# Nanobody mutations at a helical surface of MarA

The nanobody covered a mostly helical surface of the bacterial multiple antibiotic resistance protein MarA, where a hydrophobic patch lay between a cluster of acidic side chains and a short loop. All structures and binding outcomes described here were predicted by computation, and none came from an experiment.

MarA sequence: MSRRNTDAITIHSILDWIEDNLESPLSLEKVSERSGYSKWHLQRMFKKETGHSLGQYIRSRKMTEIAQKAEGK

Starting nanobody: QVQLQESGGGLVQAGGSLRLSCAASGSTSRIYGMGWYRQAPGKEREFVAGILLGINTLYADSVKGRFTISRDNAKNTVYLQMNSLKPEDTAVYYCAVIKGFSISQLRNPNTDYAYWGQGTQVTVSS

Modelled complex:
Amino acid sequence: MSRRNTDAITIHSILDWIEDNLESPLSLEKVSERSGYSKWHLQRMFKKETGHSLGQYIRSRKMTEIAQKAEGK
Amino acid sequence: QVQLQESGGGLVQAGGSLRLSCAASGSTSRIYGMGWYRQAPGKEREFVAGILLGINTLYADSVKGRFTISRDNAKNTVYLQMNSLKPEDTAVYYCAVIKGFSISQLRNPNTDYAYWGQGTQVTVSS
């Protein structure tokens, strides 16, 4: 298995976990603790695979969920 | 199982503008990309514009500067504002959402992880 396939599987798992835990205190620290990867490694891997910062993604996704709940969704 | 409803297509003169809308409903969790694609008669479907992870916008070179993709975070709706339209923009425009998260998955979605709308016709007369 190539490192690239492993990274993609890891990132997909992290995205799915974030979706399941939006109501919880989510942070880059929590993702690091759960995944077993350092914050630095996670951010590098996430940026490589998605083109976006993991920390900023978590904040943005939580804000979207808050907005959706405010609209009655 | 996601349902997509496109709207906003029609006939417009060259140089004109149209705004396409795509509303997603159903199981919208774990959708990491949304995009617009088009297919002209006798051609393969091509990527037009997309949003990855709700933030990262991407455009085909042929539409940069003329088209703008955006989304309404509160309503699971994505829009395509099309300005300075040309006859070569004539096509059926499809909205899609994907469970994939990479640039390549958004640009060329596999049917196994993409949900497609039925399409809306855009016709640009000269």
């Amino acid at each position: 298995m190539s490192r690239r396939n492993t990274d993609a599987i890891t990132i997909h798992s992290i995205l799915d976990w974030i979706e399941d835990n939006l109501e919880s205190p989510l942070s880059l620290e929590k993702v690091s603790e759960r995944s077993g990867y350092s914050k630095w490694h996670l951010q590098r891997m996430f940026k490589k695979e998605t083109g976006h910062s993991l920390g900023q993604y978590i904040r943005s996704r939580k804000m979207t969920e808050i907005a959706q709940k405010a609209e009655g969704k | 199982q996601v349902q997509l409803q496109e709207s906003g297509g029609g006939l417009v003169q060259a140089g004109g503008s149209l705004r396409l809308s795509c509303a997603a409903s159903g199981s919208t969790s774990r959708i990491y990309g949304m995009g617009w694609y088009r297919q002209a008669p006798g051609k393969e479907r091509e990527f037009v514009a997309g949003i990855l992870l709700g933030i990262n916008t991407l455009y085909a070179d042929s539409v940069k500067g003329r088209f703008t993709i955006s989304r309404d975070n509160a309503k699971n709706t994505v829009y395509l504002q099309m300005n300075s339209l040309k006859p070569e923009d004539t096509a059926v425009y499809y909205c899609a959402v994907i469970k994939g998260f990479s640039i390549s998955q958004l640009r060329n979605p596999n049917t196994d992880y993409a949900y497609w709308g039925q399409g809306t016709q855009v016709t640009v007369s000269s």

Residues are numbered sequentially along each chain, without an antibody numbering scheme. All mutations were in the nanobody, and target residues are marked as MarA's. Each candidate was made from, and compared with, the best design up to that point, called the parent.

1. Tyr32Ile replaced a CDR1 tyrosine that lay against MarA Leu15 and Glu19 and hydrogen-bonded to the Asp16 side chain and the backbone of Leu15 and Asp16. The candidate came out behind in the prediction, and no reliable pose emerged. Isoleucine is shorter and has no hydroxyl, so losing those hydrogen bonds was a likely cause.

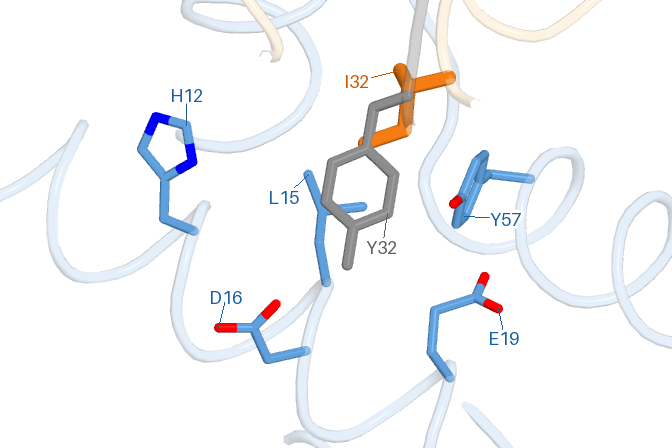
Tyr32Ile near MarA Leu15, Asp16 and Glu19, with the old side chain gray, the new one orange and target residues blue. Dashes in these pictures mark polar contacts in a single prediction; some don't hold up in repeat predictions, and the text doesn't count them.

2. Ser29His/Leu53Tyr changed a CDR1 serine with no lasting target contact and a CDR2 leucine nestled among MarA Leu15, Phe46, Thr50 and Tyr57. The prediction put the pair behind the parent and left its placement uncertain. Tyrosine may have been too bulky or polar for that largely hydrophobic patch, although the histidine could also have contributed.

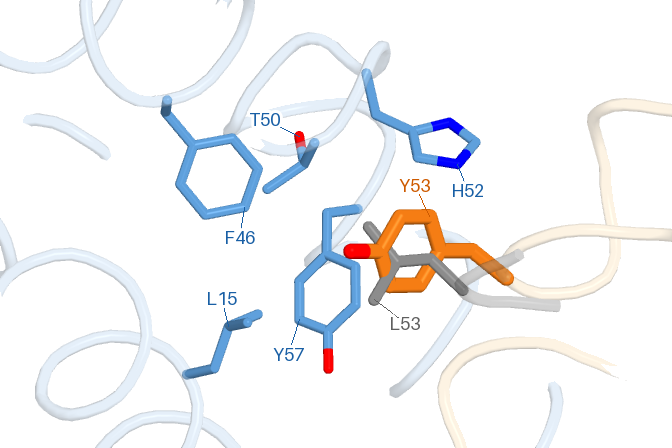
Leu53Tyr among MarA Leu15, Phe46, Thr50 and Tyr57.

3. Arg30Asp reversed the charge of a CDR1 residue that formed salt bridges with MarA Asp16 and Asp20 and leaned on Glu19. This candidate fell behind, with no dependable model of the complex. The mutation probably exchanged attraction for repulsion by bringing a carboxylate toward an already acidic surface.

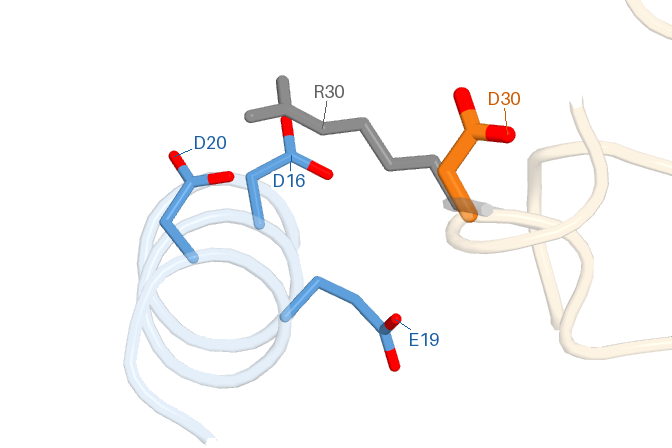
Arg30Asp, overlaid on the parent's pose, beside MarA Asp16, Glu19 and Asp20.

4. Arg30Met/Leu53Phe put a neutral chain in place of the salt-bridging arginine and an aromatic ring in place of the leucine on the hydrophobic patch. It finished behind in the prediction and could not be placed with confidence. Methionine cannot form salt bridges, and phenylalanine may have crowded the patch, but their effects were not separated.

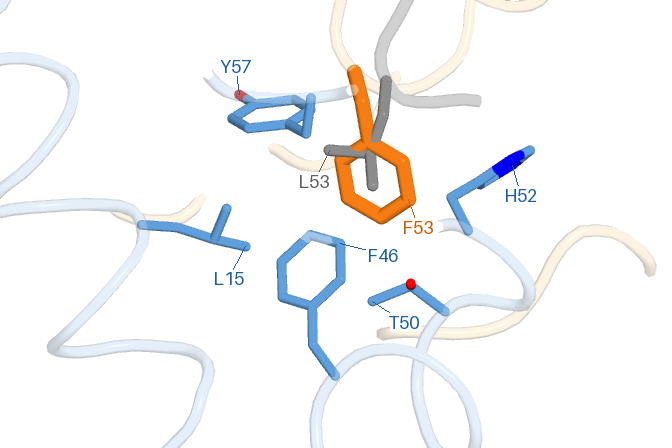
Leu53Phe with MarA Leu15, Phe46, Thr50 and Tyr57.

5. Lys99Tyr/Ser102Thr altered CDR3 residues that only grazed MarA His12 and Glu49, respectively. The pair came out ahead in the prediction and became the parent. The new side chains touched the same partners just as lightly, while nanobody Asn56 gained a hydrogen bond to the backbone of MarA Thr50, and framework Ala74 met MarA Ala67. A small shift in the nanobody's seating was possible, but contacts at the mutated sites did not explain the gain.

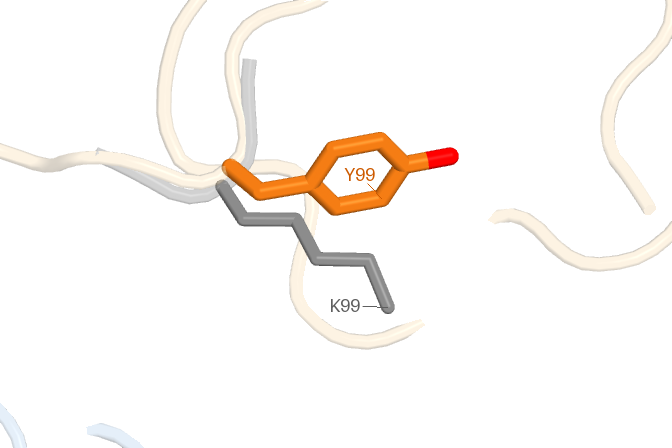
Lys99Tyr, with no MarA residue near enough to be drawn.

6. Arg30His/Tyr32Arg changed both the arginine paired with MarA Asp16 and Asp20 and the tyrosine hydrogen-bonded to the same helix. The candidate landed far behind, without a trustworthy pose. An arginine at position 32 apparently could not make up for the original pair, which suggested that the acidic surface called for particular geometry as well as positive charge.

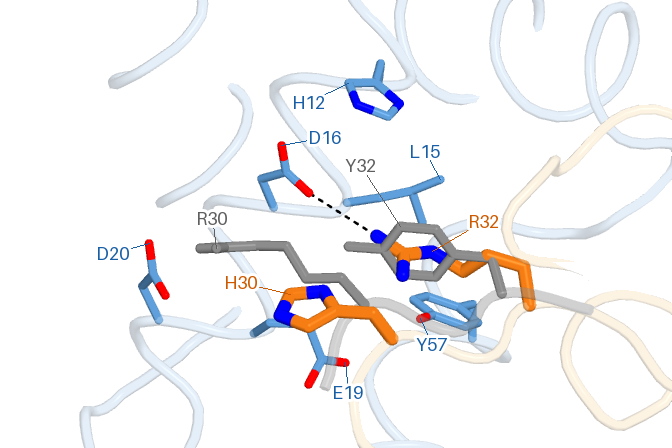
Arg30His/Tyr32Arg facing MarA Leu15, Asp16, Glu19 and Asp20.

7. Tyr32His/Leu53Tyr replaced the hydrogen-bonding tyrosine and the hydrophobic leucine, both of which touched MarA Leu15. In the prediction it trailed far behind the parent, and its binding mode was unresolved. Histidine may have been too short to reproduce the hydroxyl's bonds, while tyrosine may have fitted the leucine's space poorly.

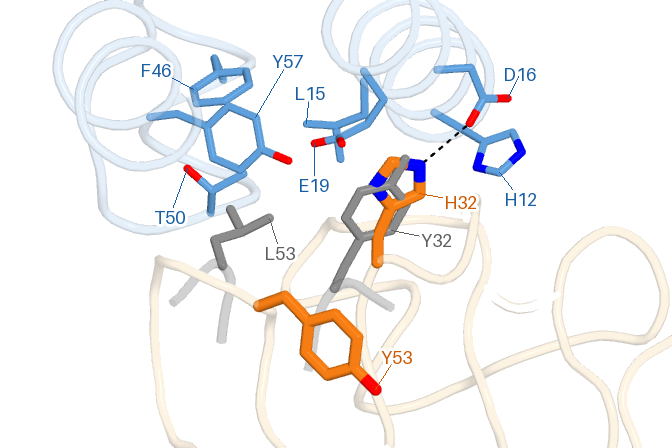
Tyr32His/Leu53Tyr near MarA Leu15, Asp16, Phe46 and Tyr57.

8. Gln105Glu placed a negative charge at a CDR3 position that had no consistent contact with MarA. It came out behind and was not kept. No convincing pose was obtained, and since the glutamine had no steady interaction to lose, the contacts offered no explanation.

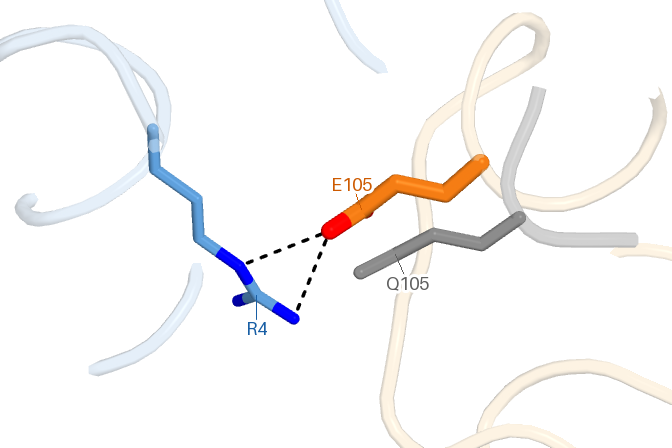
Gln105Glu shown with MarA Arg4.

9. Phe101Val shrank a CDR3 side chain that spanned MarA Ala8, Ile11, His12, Leu15 and Thr50. The prediction put it about level with the parent, which was retained. Valine still reached MarA Ile11, His12 and Leu15. Nanobody Tyr32 picked up MarA His12, and nanobody Thr102 settled against MarA Ala8 and Glu49, while framework contacts with MarA Ala67 and Gln68 disappeared. Closer packing by neighbors may have offset the missing ring.

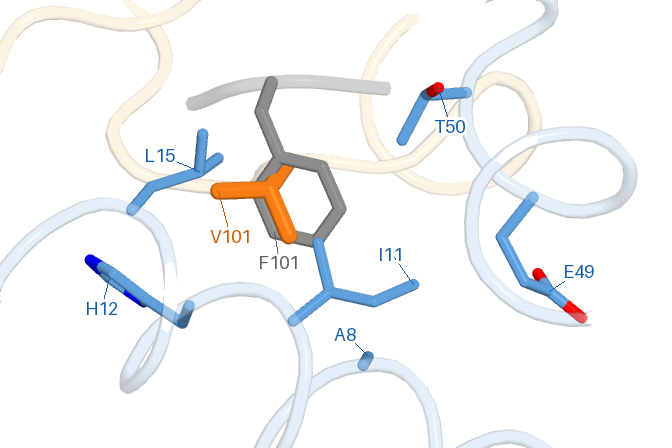
Phe101Val beside MarA Ala8, Ile11, His12, Leu15 and Thr50.

10. Ile55Met/Phe101Arg changed a CDR2 isoleucine resting on MarA His52 and the phenylalanine covering MarA Ile11 and Leu15. This pair fell far behind in the prediction and gave no reliable complex. Burying a charge on nonpolar side chains is usually costly, making arginine a plausible cause, though the methionine was not tested alone.

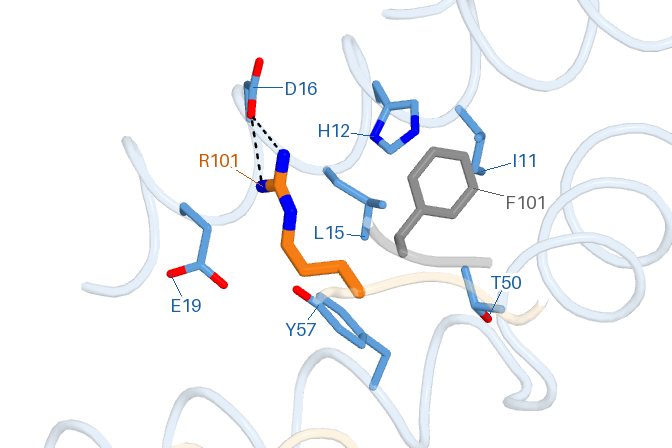
Phe101Arg near MarA Ile11, His12, Leu15 and Asp16.

11. Asn56Thr/Phe101Val combined the smaller side chain over MarA Ile11 and Leu15 with a mutation of the CDR2 asparagine bonded to the backbone of MarA Thr50. It came out ahead, and both mutations were carried forward. Threonine kept that hydrogen bond, and nanobody Val101 and Thr102 packed as in candidate 9. Nanobody Arg30 traded packing against MarA Asp16 for a hydrogen bond to its backbone. Because valine alone had made little difference, the gain seemed to depend on threonine, whose branched side chain may have steadied the loop.

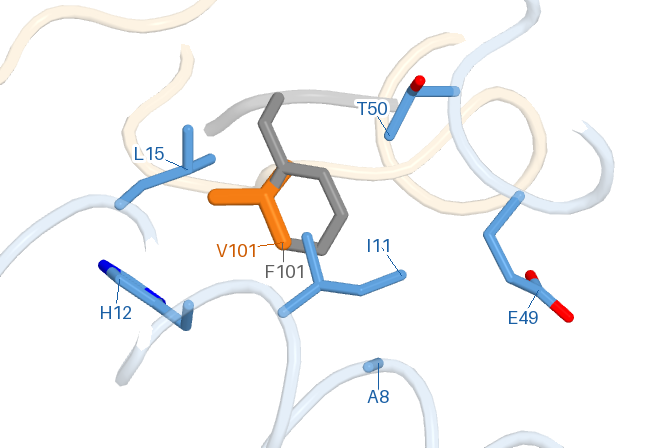
Phe101Val among MarA Ala8, Ile11, His12, Leu15 and Glu49.

12. Ile103Gln replaced a CDR3 residue that lay against MarA Glu49 and Thr50 and shared a main-chain hydrogen bond with Glu49. The prediction was essentially unchanged, so the parent stayed. Glutamine kept that bond and the Thr50 contact and added a hydrogen bond to the backbone of MarA Lys48, but it no longer packed against Glu49. The polar gain and the packing loss may have cancelled.

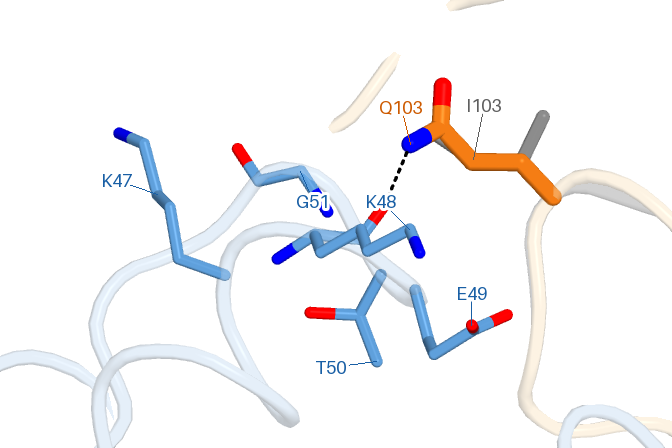
Ile103Gln alongside MarA Lys48, Glu49 and Thr50.

13. Gln105Glu was made in the current parent, where the glutamine brushed MarA Ala8. The candidate came out far ahead in the prediction and became the parent. Glutamate formed a salt bridge with MarA Arg4, against which nanobody Tyr99 now also packed, while nanobody Arg30 lost its bond to the backbone of MarA Asp16. The same mutation had fallen behind in candidate 8, before Asn56Thr/Phe101Val was present. That pair may have positioned CDR3 so that the charge could find a partner.

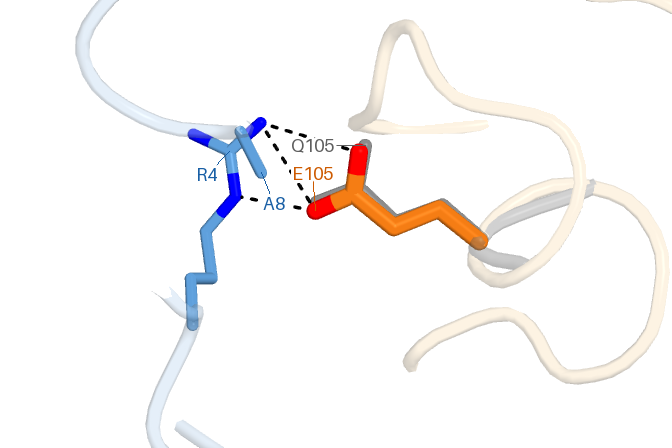
Gln105Glu with MarA Arg4 and Ala8.

14. Tyr32Ile/Glu105Leu put aliphatic side chains in place of the tyrosine bonded to MarA Leu15 and Asp16 and the glutamate paired with MarA Arg4. It dropped far behind, and its pose was uncertain. Neither replacement could supply the polar interactions of the original. Tyr32Ile had already been unfavorable alone, so the leucine's share remained unknown.

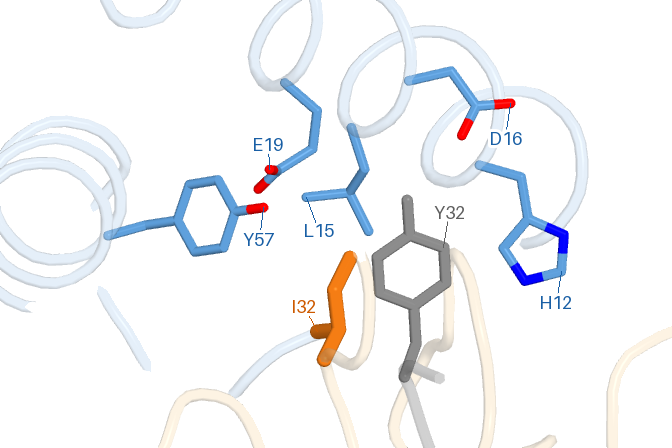
Tyr32Ile beside MarA His12, Leu15, Asp16 and Glu19.

15. Thr102Ser/Tyr113Val removed a methyl group from the threonine touching MarA Ala8 and Glu49 and changed a CDR3 tyrosine with no persistent target contact. The prediction placed it far behind. Serine held MarA Glu49 but not Ala8, and valine made no steady contact. Nanobody Tyr99 also lost its packing with MarA Arg4, as did nanobody Ile103 with MarA Glu49. Either mutation could have loosened CDR3, since residues away from the target can still support a loop.

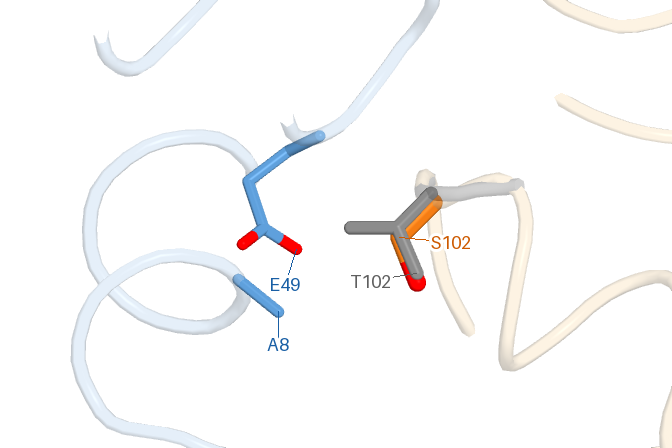
Thr102Ser near MarA Ala8 and Glu49.

16. Tyr99Lys/Thr102Ser restored the starting residues where tyrosine now lay against MarA Arg4 and His12, and threonine against MarA Ala8 and Glu49. The reversion came out far behind. Lysine only skimmed MarA His12, serine kept just MarA Glu49, and nanobody Ile103 again lost its packing there. The resemblance to candidate 15 pointed toward the threonine's methyl group without isolating it, and lysine may also have been repelled by MarA Arg4.

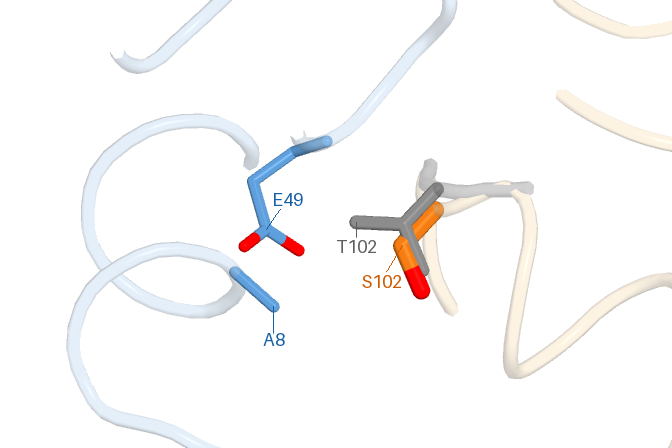
Thr102Ser shown with MarA Ala8 and Glu49.

17. Leu52Asn/Ile103His changed a CDR2 leucine touching MarA Thr50 and the isoleucine lying along MarA Glu49 and Thr50. It ended far behind in the prediction, with no credible placement. Loss of nonpolar cover around MarA Thr50 was a possible reason. Position 103 had accepted glutamine, however, so polarity there seemed less likely to be responsible than histidine's shape or the missing leucine.

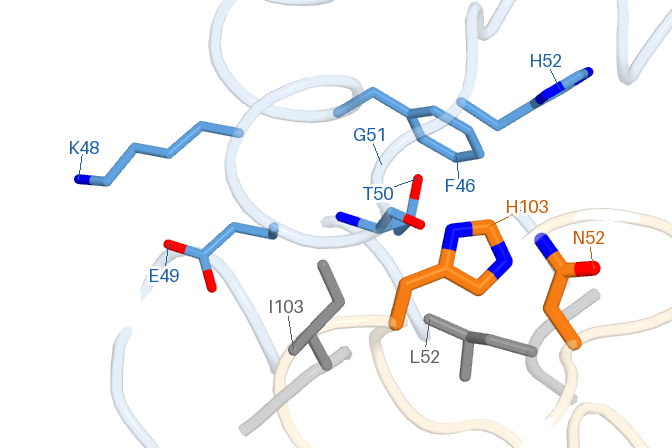
Leu52Asn/Ile103His, overlaid on the parent's pose, near MarA Lys48, Glu49 and Thr50.

18. Tyr32Arg/Leu53Tyr replaced the tyrosine bonded to MarA Leu15 and Asp16 and the leucine seated against MarA Leu15, Phe46, Thr50 and Tyr57. The candidate was predicted to lie far behind, and no dependable pose was found. Any attraction between arginine and the acidic helix probably failed to compensate for a disturbed fit around MarA Leu15.

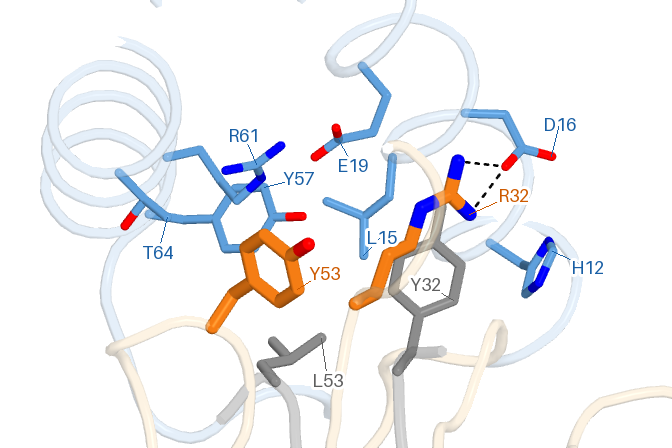
Tyr32Arg/Leu53Tyr with MarA Leu15, Asp16, Glu19 and Tyr57.

19. Tyr32Leu/Ile55Leu substituted leucine for both the hydrogen-bonding tyrosine, which lay over MarA His12, Leu15 and Glu19, and the isoleucine on MarA His52. It came out far behind in the prediction, with the complex poorly defined. Loss of the tyrosine's ring and hydroxyl was consistent with every other result at position 32, although the altered branching at position 55 may have added to it.

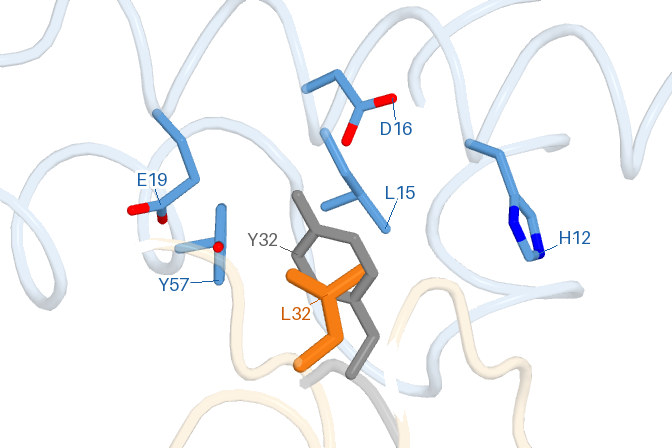
Tyr32Leu near MarA His12, Leu15, Asp16 and Glu19.

The best design was candidate 13, which carried Asn56Thr/Lys99Tyr/Phe101Val/Ser102Thr/Gln105Glu. It came out far ahead of the starting nanobody in predicted binding, and its interface was modelled with confidence.

Final nanobody: QVQLQESGGGLVQAGGSLRLSCAASGSTSRIYGMGWYRQAPGKEREFVAGILLGITTLYADSVKGRFTISRDNAKNTVYLQMNSLKPEDTAVYYCAVIYGVTISELRNPNTDYAYWGQGTQVTVSS

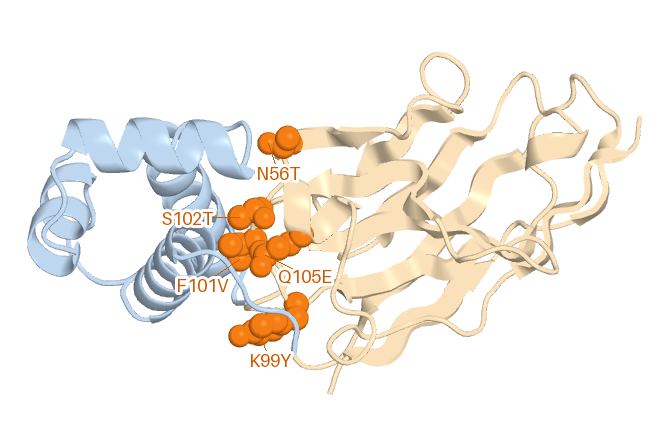
The whole final complex, with MarA pale blue, the nanobody pale orange and the side chains that differ from the start as orange spheres.

On MarA's acidic helix, the predictions favored an arginine at nanobody position 30, paired with MarA Asp16 and Asp20, and a tyrosine at position 32, offering both a ring for packing and a hydroxyl for hydrogen bonds. In CDR2 they favored aliphatic side chains at positions 52, 53 and 55, covering the hydrophobic patch and adjacent loop, although these were only changed alongside other mutations. Threonine at position 56 supplied a hydrogen bond to the backbone of MarA Thr50.

In CDR3, the preferred arrangement had a nonpolar residue at position 101, where valine sufficed, threonine at 102, and a main-chain hydrogen bond from isoleucine or glutamine at 103. Nanobody Tyr99 and Glu105 together engaged MarA Arg4, but the glutamate helped only once Asn56Thr/Phe101Val was in place. The predictions argued most directly against replacing nanobody Tyr32 or putting an acid at position 30. On the weaker evidence of paired mutations, they also argued against an aromatic ring at 53, arginine at 101 and a return to serine at 102.